The target is a DUF2007 domain-containing protein from Streptomyces: MATTHEPQEADPYMATETLRAALGEAGIIFPSLGVDFGSPYLGLVQLGCVRADVAIRLAEHLRRGGPRSGQ

The starting binder is an antibody Fv: VH: QVQLVQSGAEVKKPGASVKVSCKASGYTFTRSAIHWVRQAPGQGLEWMGNISADNGNTNYAEKFKNRVTMTRDTSISTAYMELSRLRSDDTAVYYCARLDYRPTTDYWGQGTLVTVSS VL: DIVMTQSPLSLPVTPGEPASISCRSSQNLVVGDGDRALEWYLQKPGQSPQLLIYKASNRFSGVPDRFSGSGSGTDFTLKISRVEAEDVGVYYCFQLLETPFTFGQGTKVEIK

The site centres on a target loop, F37 to S39, and the helical residues P40, Y41 and L42. The heavy chain (HC) packs around F37, hydrogen-bonds to the backbone of S32, L33 and F37, and reaches a helix bearing Y13 and R20. The light chain (LC) covers G38 and surrounds Y41. Binder residues carry HC or LC and are numbered sequentially along each chain; unprefixed residues belong to the target. All structures and outcomes here are computed predictions, not laboratory measurements.

Each variant is compared with the parent sequence, the best design up to that point. The first, HC A53P/LC L96V, underperforms in silico and yields no reliable complex. HC A53 has no stable target contact, whereas LC L96 rests against Y41. Proline may distort CDR-H2, or the shorter valine may fall short of the ring.

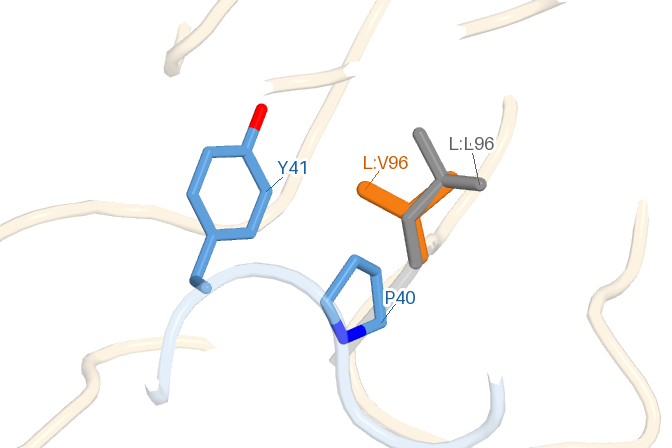
LC L96V beside P40 and Y41, with the old side chain gray, the new one orange and target residues blue. Only one of the repeated predictions is pictured each time, with dashes for its possible hydrogen bonds; the text goes by what most predictions agree on, which may be fewer bonds.

HC R31Y/S52M underperforms by a wide margin in silico. In the parent, HC R31 lies against Y13 and HC S52 against F37; the variant cannot be placed with confidence. Methionine may be too large for the space serine occupies, although either mutation could be responsible.

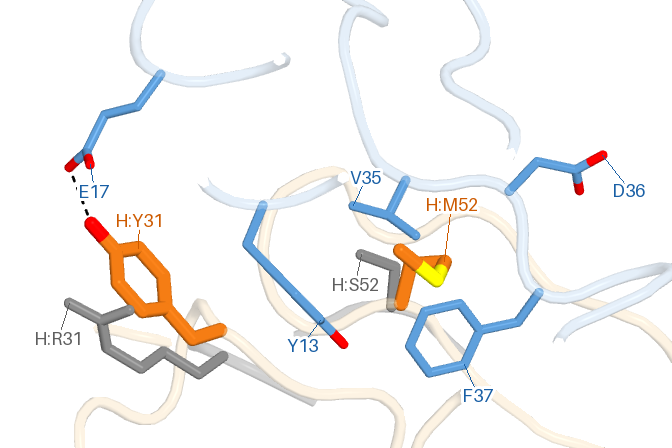
HC R31Y/S52M with Y13, E17 and V35 to F37.

With HC N55Y/Y101D, the modelled interface deteriorates sharply, leaving the binding mode uncertain. HC N55 normally hydrogen-bonds to the backbone of S32 and L33, a geometry tyrosine is unlikely to reproduce. Aspartate also puts a charge where HC Y101 meets the nonpolar P40.

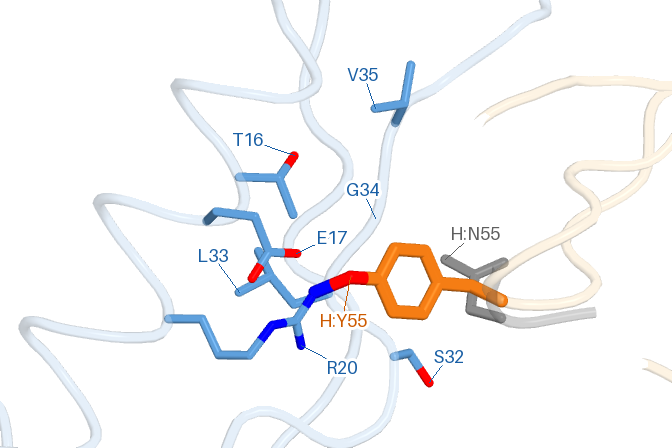
HC N55Y near R20 and S32 to V35.

The HC S52N/LC A37G variant underperforms in silico. HC N52 keeps the F37 contact and adds a hydrogen bond to the V35 backbone. However, LC G37 lacks the methyl group that rested on Y41, and HC R31 loses its packing against Y13. The added bond apparently does not repay the lost packing.

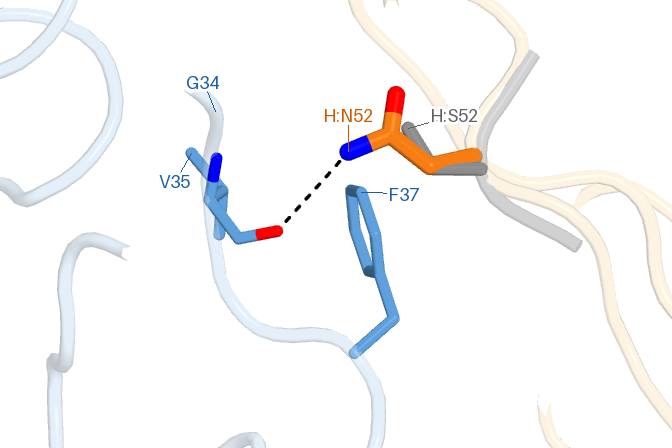
HC S52N beside G34, V35 and F37.

On introducing HC R31Y/Y101F, the modelled interface deteriorates. Phenylalanine extends the contacts of HC position 101 from P40 to F37 and Y41 as well, but HC Y31 only grazes Y13 and E17. Losing arginine's packing on Y13 is a plausible cost.

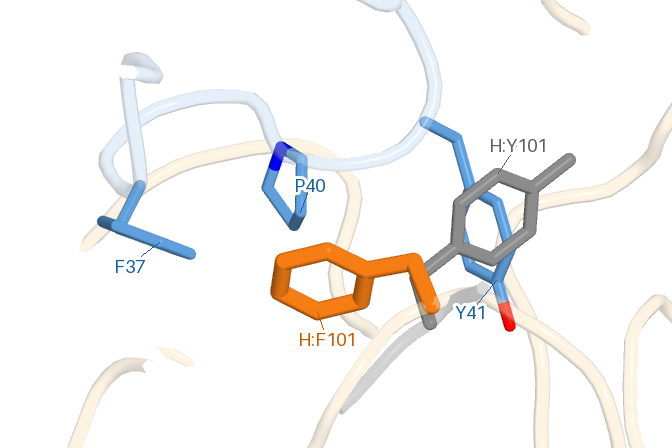
HC Y101F among F37, P40 and Y41.

HC Y101V/LC L97A outperforms the parent in silico. The compact valine settles against Y13 and F37, where tyrosine met P40, and HC R31 gains a salt bridge to D11. LC A97 gives up only marginal contact with G38 and S39. Smaller side chains may let the Fv seat differently, though neither mutation is tested alone. Both enter the parent sequence.

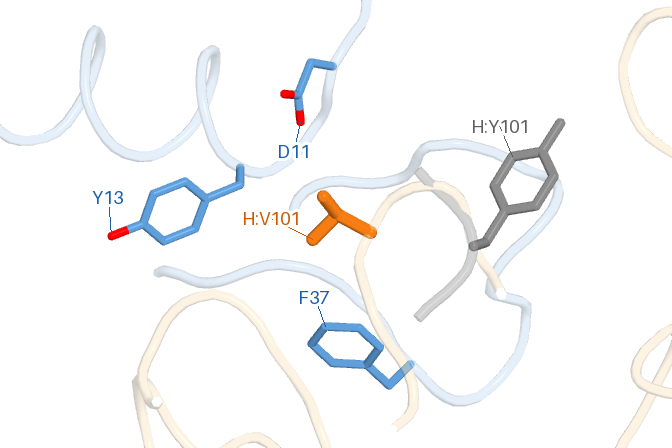
HC Y101V with D11, Y13 and F37, the old binder superimposed on the new pose.

Under HC R31Y/LC F101Y, the modelled interface deteriorates severely, and no dependable pose emerges. Tyrosine cannot replace the charge that HC R31 offers D11. LC F101 lies against G38 and P40, where an added hydroxyl may find neither room nor a partner.

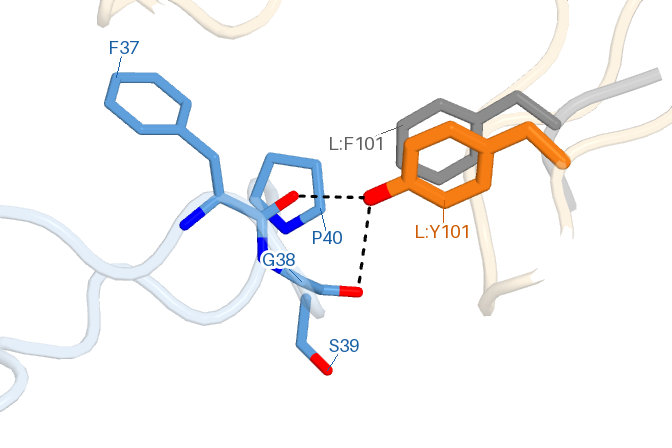
LC F101Y beside F37 to P40.

LC G32Y/L96N greatly underperforms in silico, with its placement on the target unresolved. LC G32 only brushes Y41 and L42, and a rigid ring there might crowd them. Asparagine meanwhile substitutes a polar amide for the leucine surface that meets Y41.

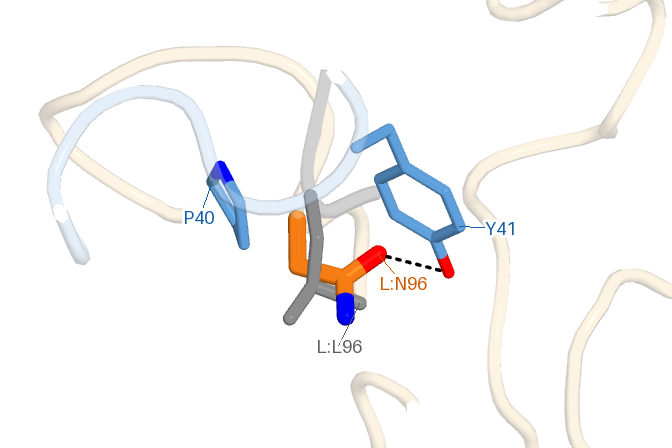
LC L96N next to P40 and Y41.

For HC N50S/LC D35A, the modelled interface deteriorates. LC A35 still contacts Y41, but HC S50 loses the hydrogen bond to the F37 backbone, presumably because serine is too short. Other binder residues also lose packing against G38, P40 and Y41, suggesting that this bond helps position the loop.

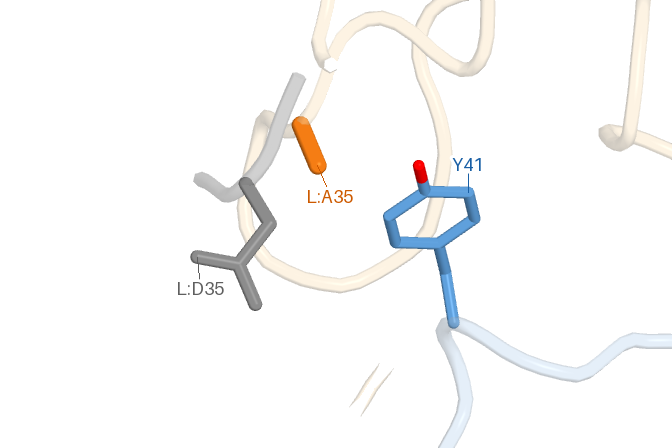
LC D35A beside Y41.

The HC R31M/LC V31M variant underperforms in silico. HC M31 preserves packing on Y13 but forfeits the D11 salt bridge, while LC M31 reaches L42 as well as Y41. CDR-H3 contacts also rearrange. One reading is that extra hydrophobic contact cannot make up for arginine's charge.

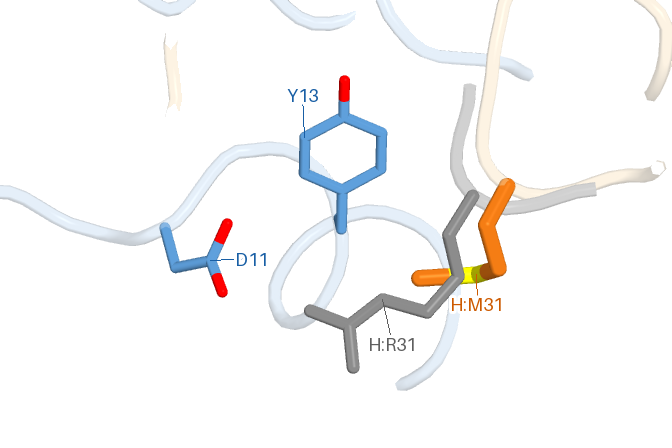
HC R31M with D11 and Y13.

LC V31I/R36D underperforms the parent in silico. Isoleucine meets Y41 as valine does, and aspartate loses only the faint contact of LC R36 with that ring. These small changes do not explain the result.

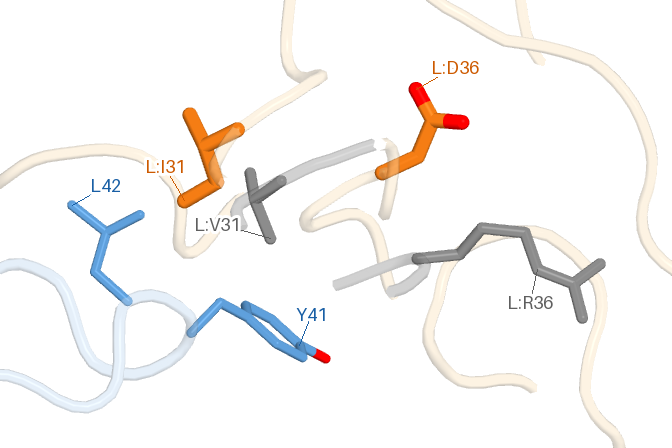
LC V31I/R36D near Y41 and L42.

With HC L99V/LC F101L, the modelled interface deteriorates. Both parent residues press against P40, and neither replacement does: HC V99 retains F37, while LC L101 scarcely reaches G38. Some packing on Y41 also disappears. New hydrogen bonds elsewhere, to Y13 and Y41, seem insufficient to offset a looser fit around the proline.

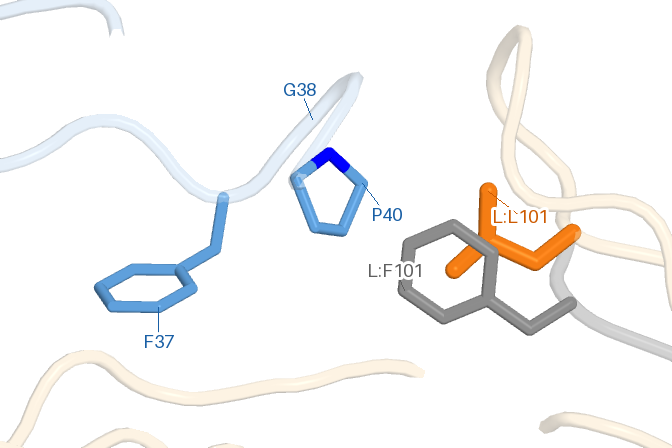
LC F101L with F37, G38 and P40.

HC N50Y/N55E underperforms heavily in silico and gives no trustworthy docked structure. It removes the asparagines that hydrogen-bond to the backbone of F37, S32 and L33. Tyrosine is much bulkier, and a glutamate side chain cannot donate to a backbone carbonyl, so both are probably poor substitutes.

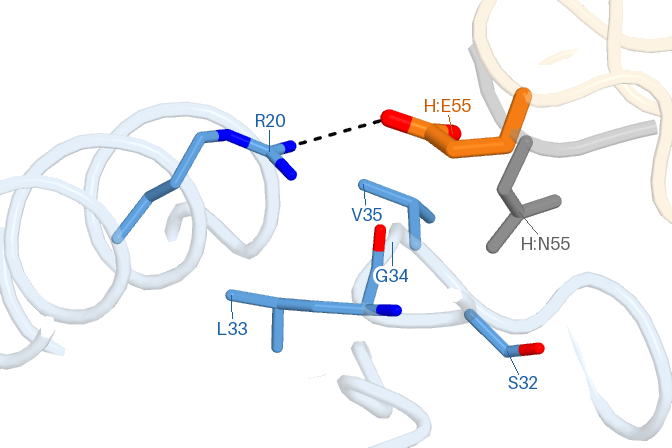
HC N55E near R20 and S32 to V35.

HC P103G/LC D35K performs about level with the parent in silico and is not retained. Glycine surrenders most of proline's contact with P40 and Y41, while lysine keeps the Y41 contact and adds a salt bridge to E9. Together with shifts in neighbouring contacts, these gains and losses may cancel.

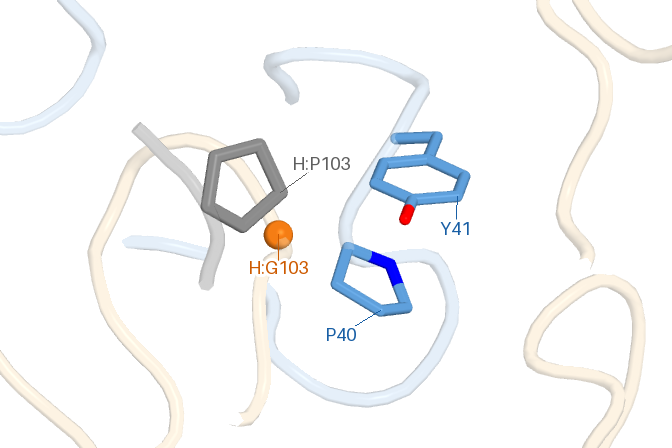
HC P103G beside P40 and Y41.

With HC S32Y/LC G32K, the modelled interface improves. HC position 32 hardly touches F37 either before or after. LC K32, replacing a glycine with little contact, packs against L42 and forms a salt bridge to E9, as suits a flexible hydrocarbon chain with a charged tip. HC R102 also pairs with E9, and HC V101 takes over P40 packing from HC L99 and HC P103. The contacts point to lysine, but its effect is not isolated. Both mutations are carried forward.

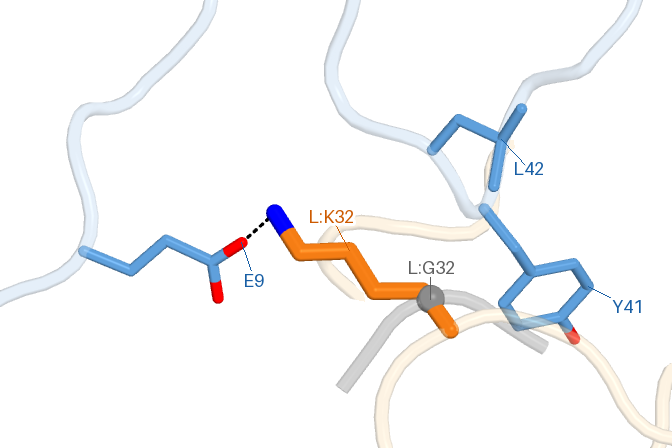
LC G32K with E9, Y41 and L42.

LC E98N/T99A outperforms the parent in silico. Whereas LC E98 merely skims G38, asparagine hydrogen-bonds to S39. LC A99 keeps threonine's packing on G38 and restores a backbone-to-backbone hydrogen bond seen in the starting design. Smaller, neutral residues may let CDR-L3 lie closer to the target loop. The pair joins the parent sequence.

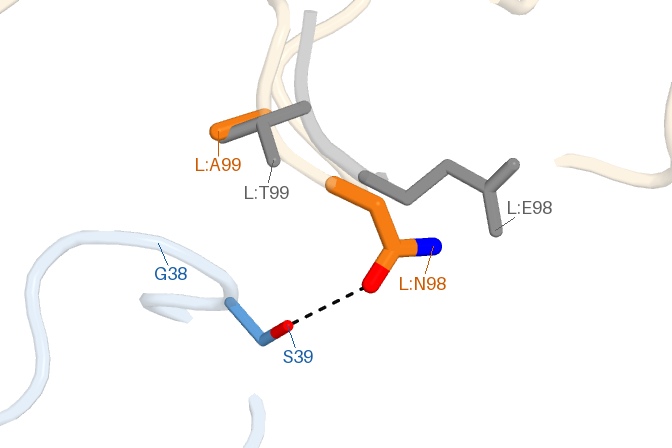
LC E98N/T99A beside G38 and S39.

After LC A97P/A99L, the modelled interface deteriorates sharply. LC position 97 remains marginal in contact and leucine still meets G38, but the hydrogen bonds to G38 and S39 vanish, along with some CDR-L1 packing on Y41 and L42. Proline's constrained backbone or leucine's bulk probably disturbs the close approach of the two loops.

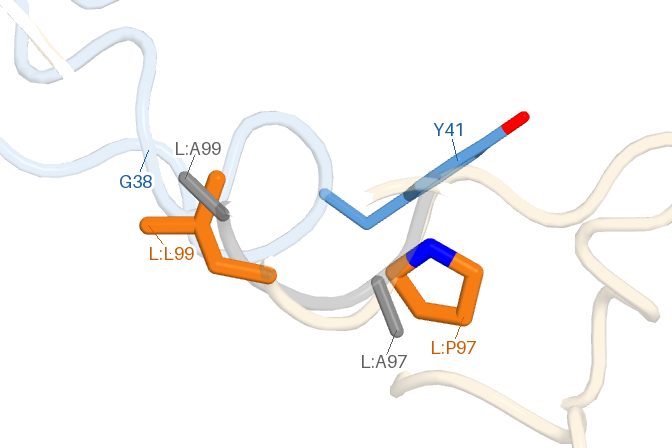
LC A97P/A99L with G38 and Y41.

The best design overall carries HC S32Y/Y101V and LC G32K/L97A/E98N/T99A, and far outperforms the starting Fv in silico: VH: QVQLVQSGAEVKKPGASVKVSCKASGYTFTRYAIHWVRQAPGQGLEWMGNISADNGNTNYAEKFKNRVTMTRDTSISTAYMELSRLRSDDTAVYYCARLDVRPTTDYWGQGTLVTVSS VL: DIVMTQSPLSLPVTPGEPASISCRSSQNLVVKDGDRALEWYLQKPGQSPQLLIYKASNRFSGVPDRFSGSGSGTDFTLKISRVEAEDVGVYYCFQLANAPFTFGQGTKVEIK

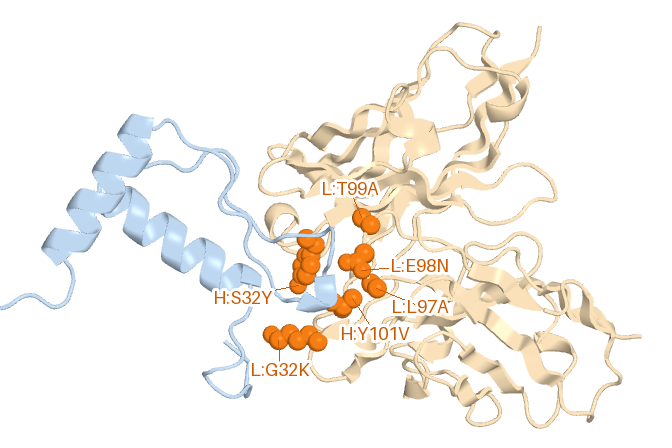
The final complex, with the target pale blue, the binder pale orange and side chains that differ from the start as orange spheres.

The predictions favor a binder that hydrogen-bonds to the target's exposed backbone while enclosing F37, P40 and Y41, although paired mutations leave each individual preference an inference. Asparagines suit the polar contacts: HC N50, HC N55 and HC N57 engage the backbone, and LC N98 engages S39. Small residues fit at HC 52, LC 97 and LC 99. HC V101 and LC F101 supply nonpolar surface for P40, while LC V31, LC D35, LC A37 and LC K55 surround Y41.

At the edges, the models favor HC R31 against D11 and Y13, and LC K32 against L42, with HC D54 keeping its salt bridge to R20. Salt bridges to E9 do not persist in the final model and appear less dependable. The changes to avoid are replacing HC R31 or the backbone-binding asparagines, trimming LC A37 or LC F101, putting polar groups against P40, and adding bulk or proline where CDR-L3 meets G38.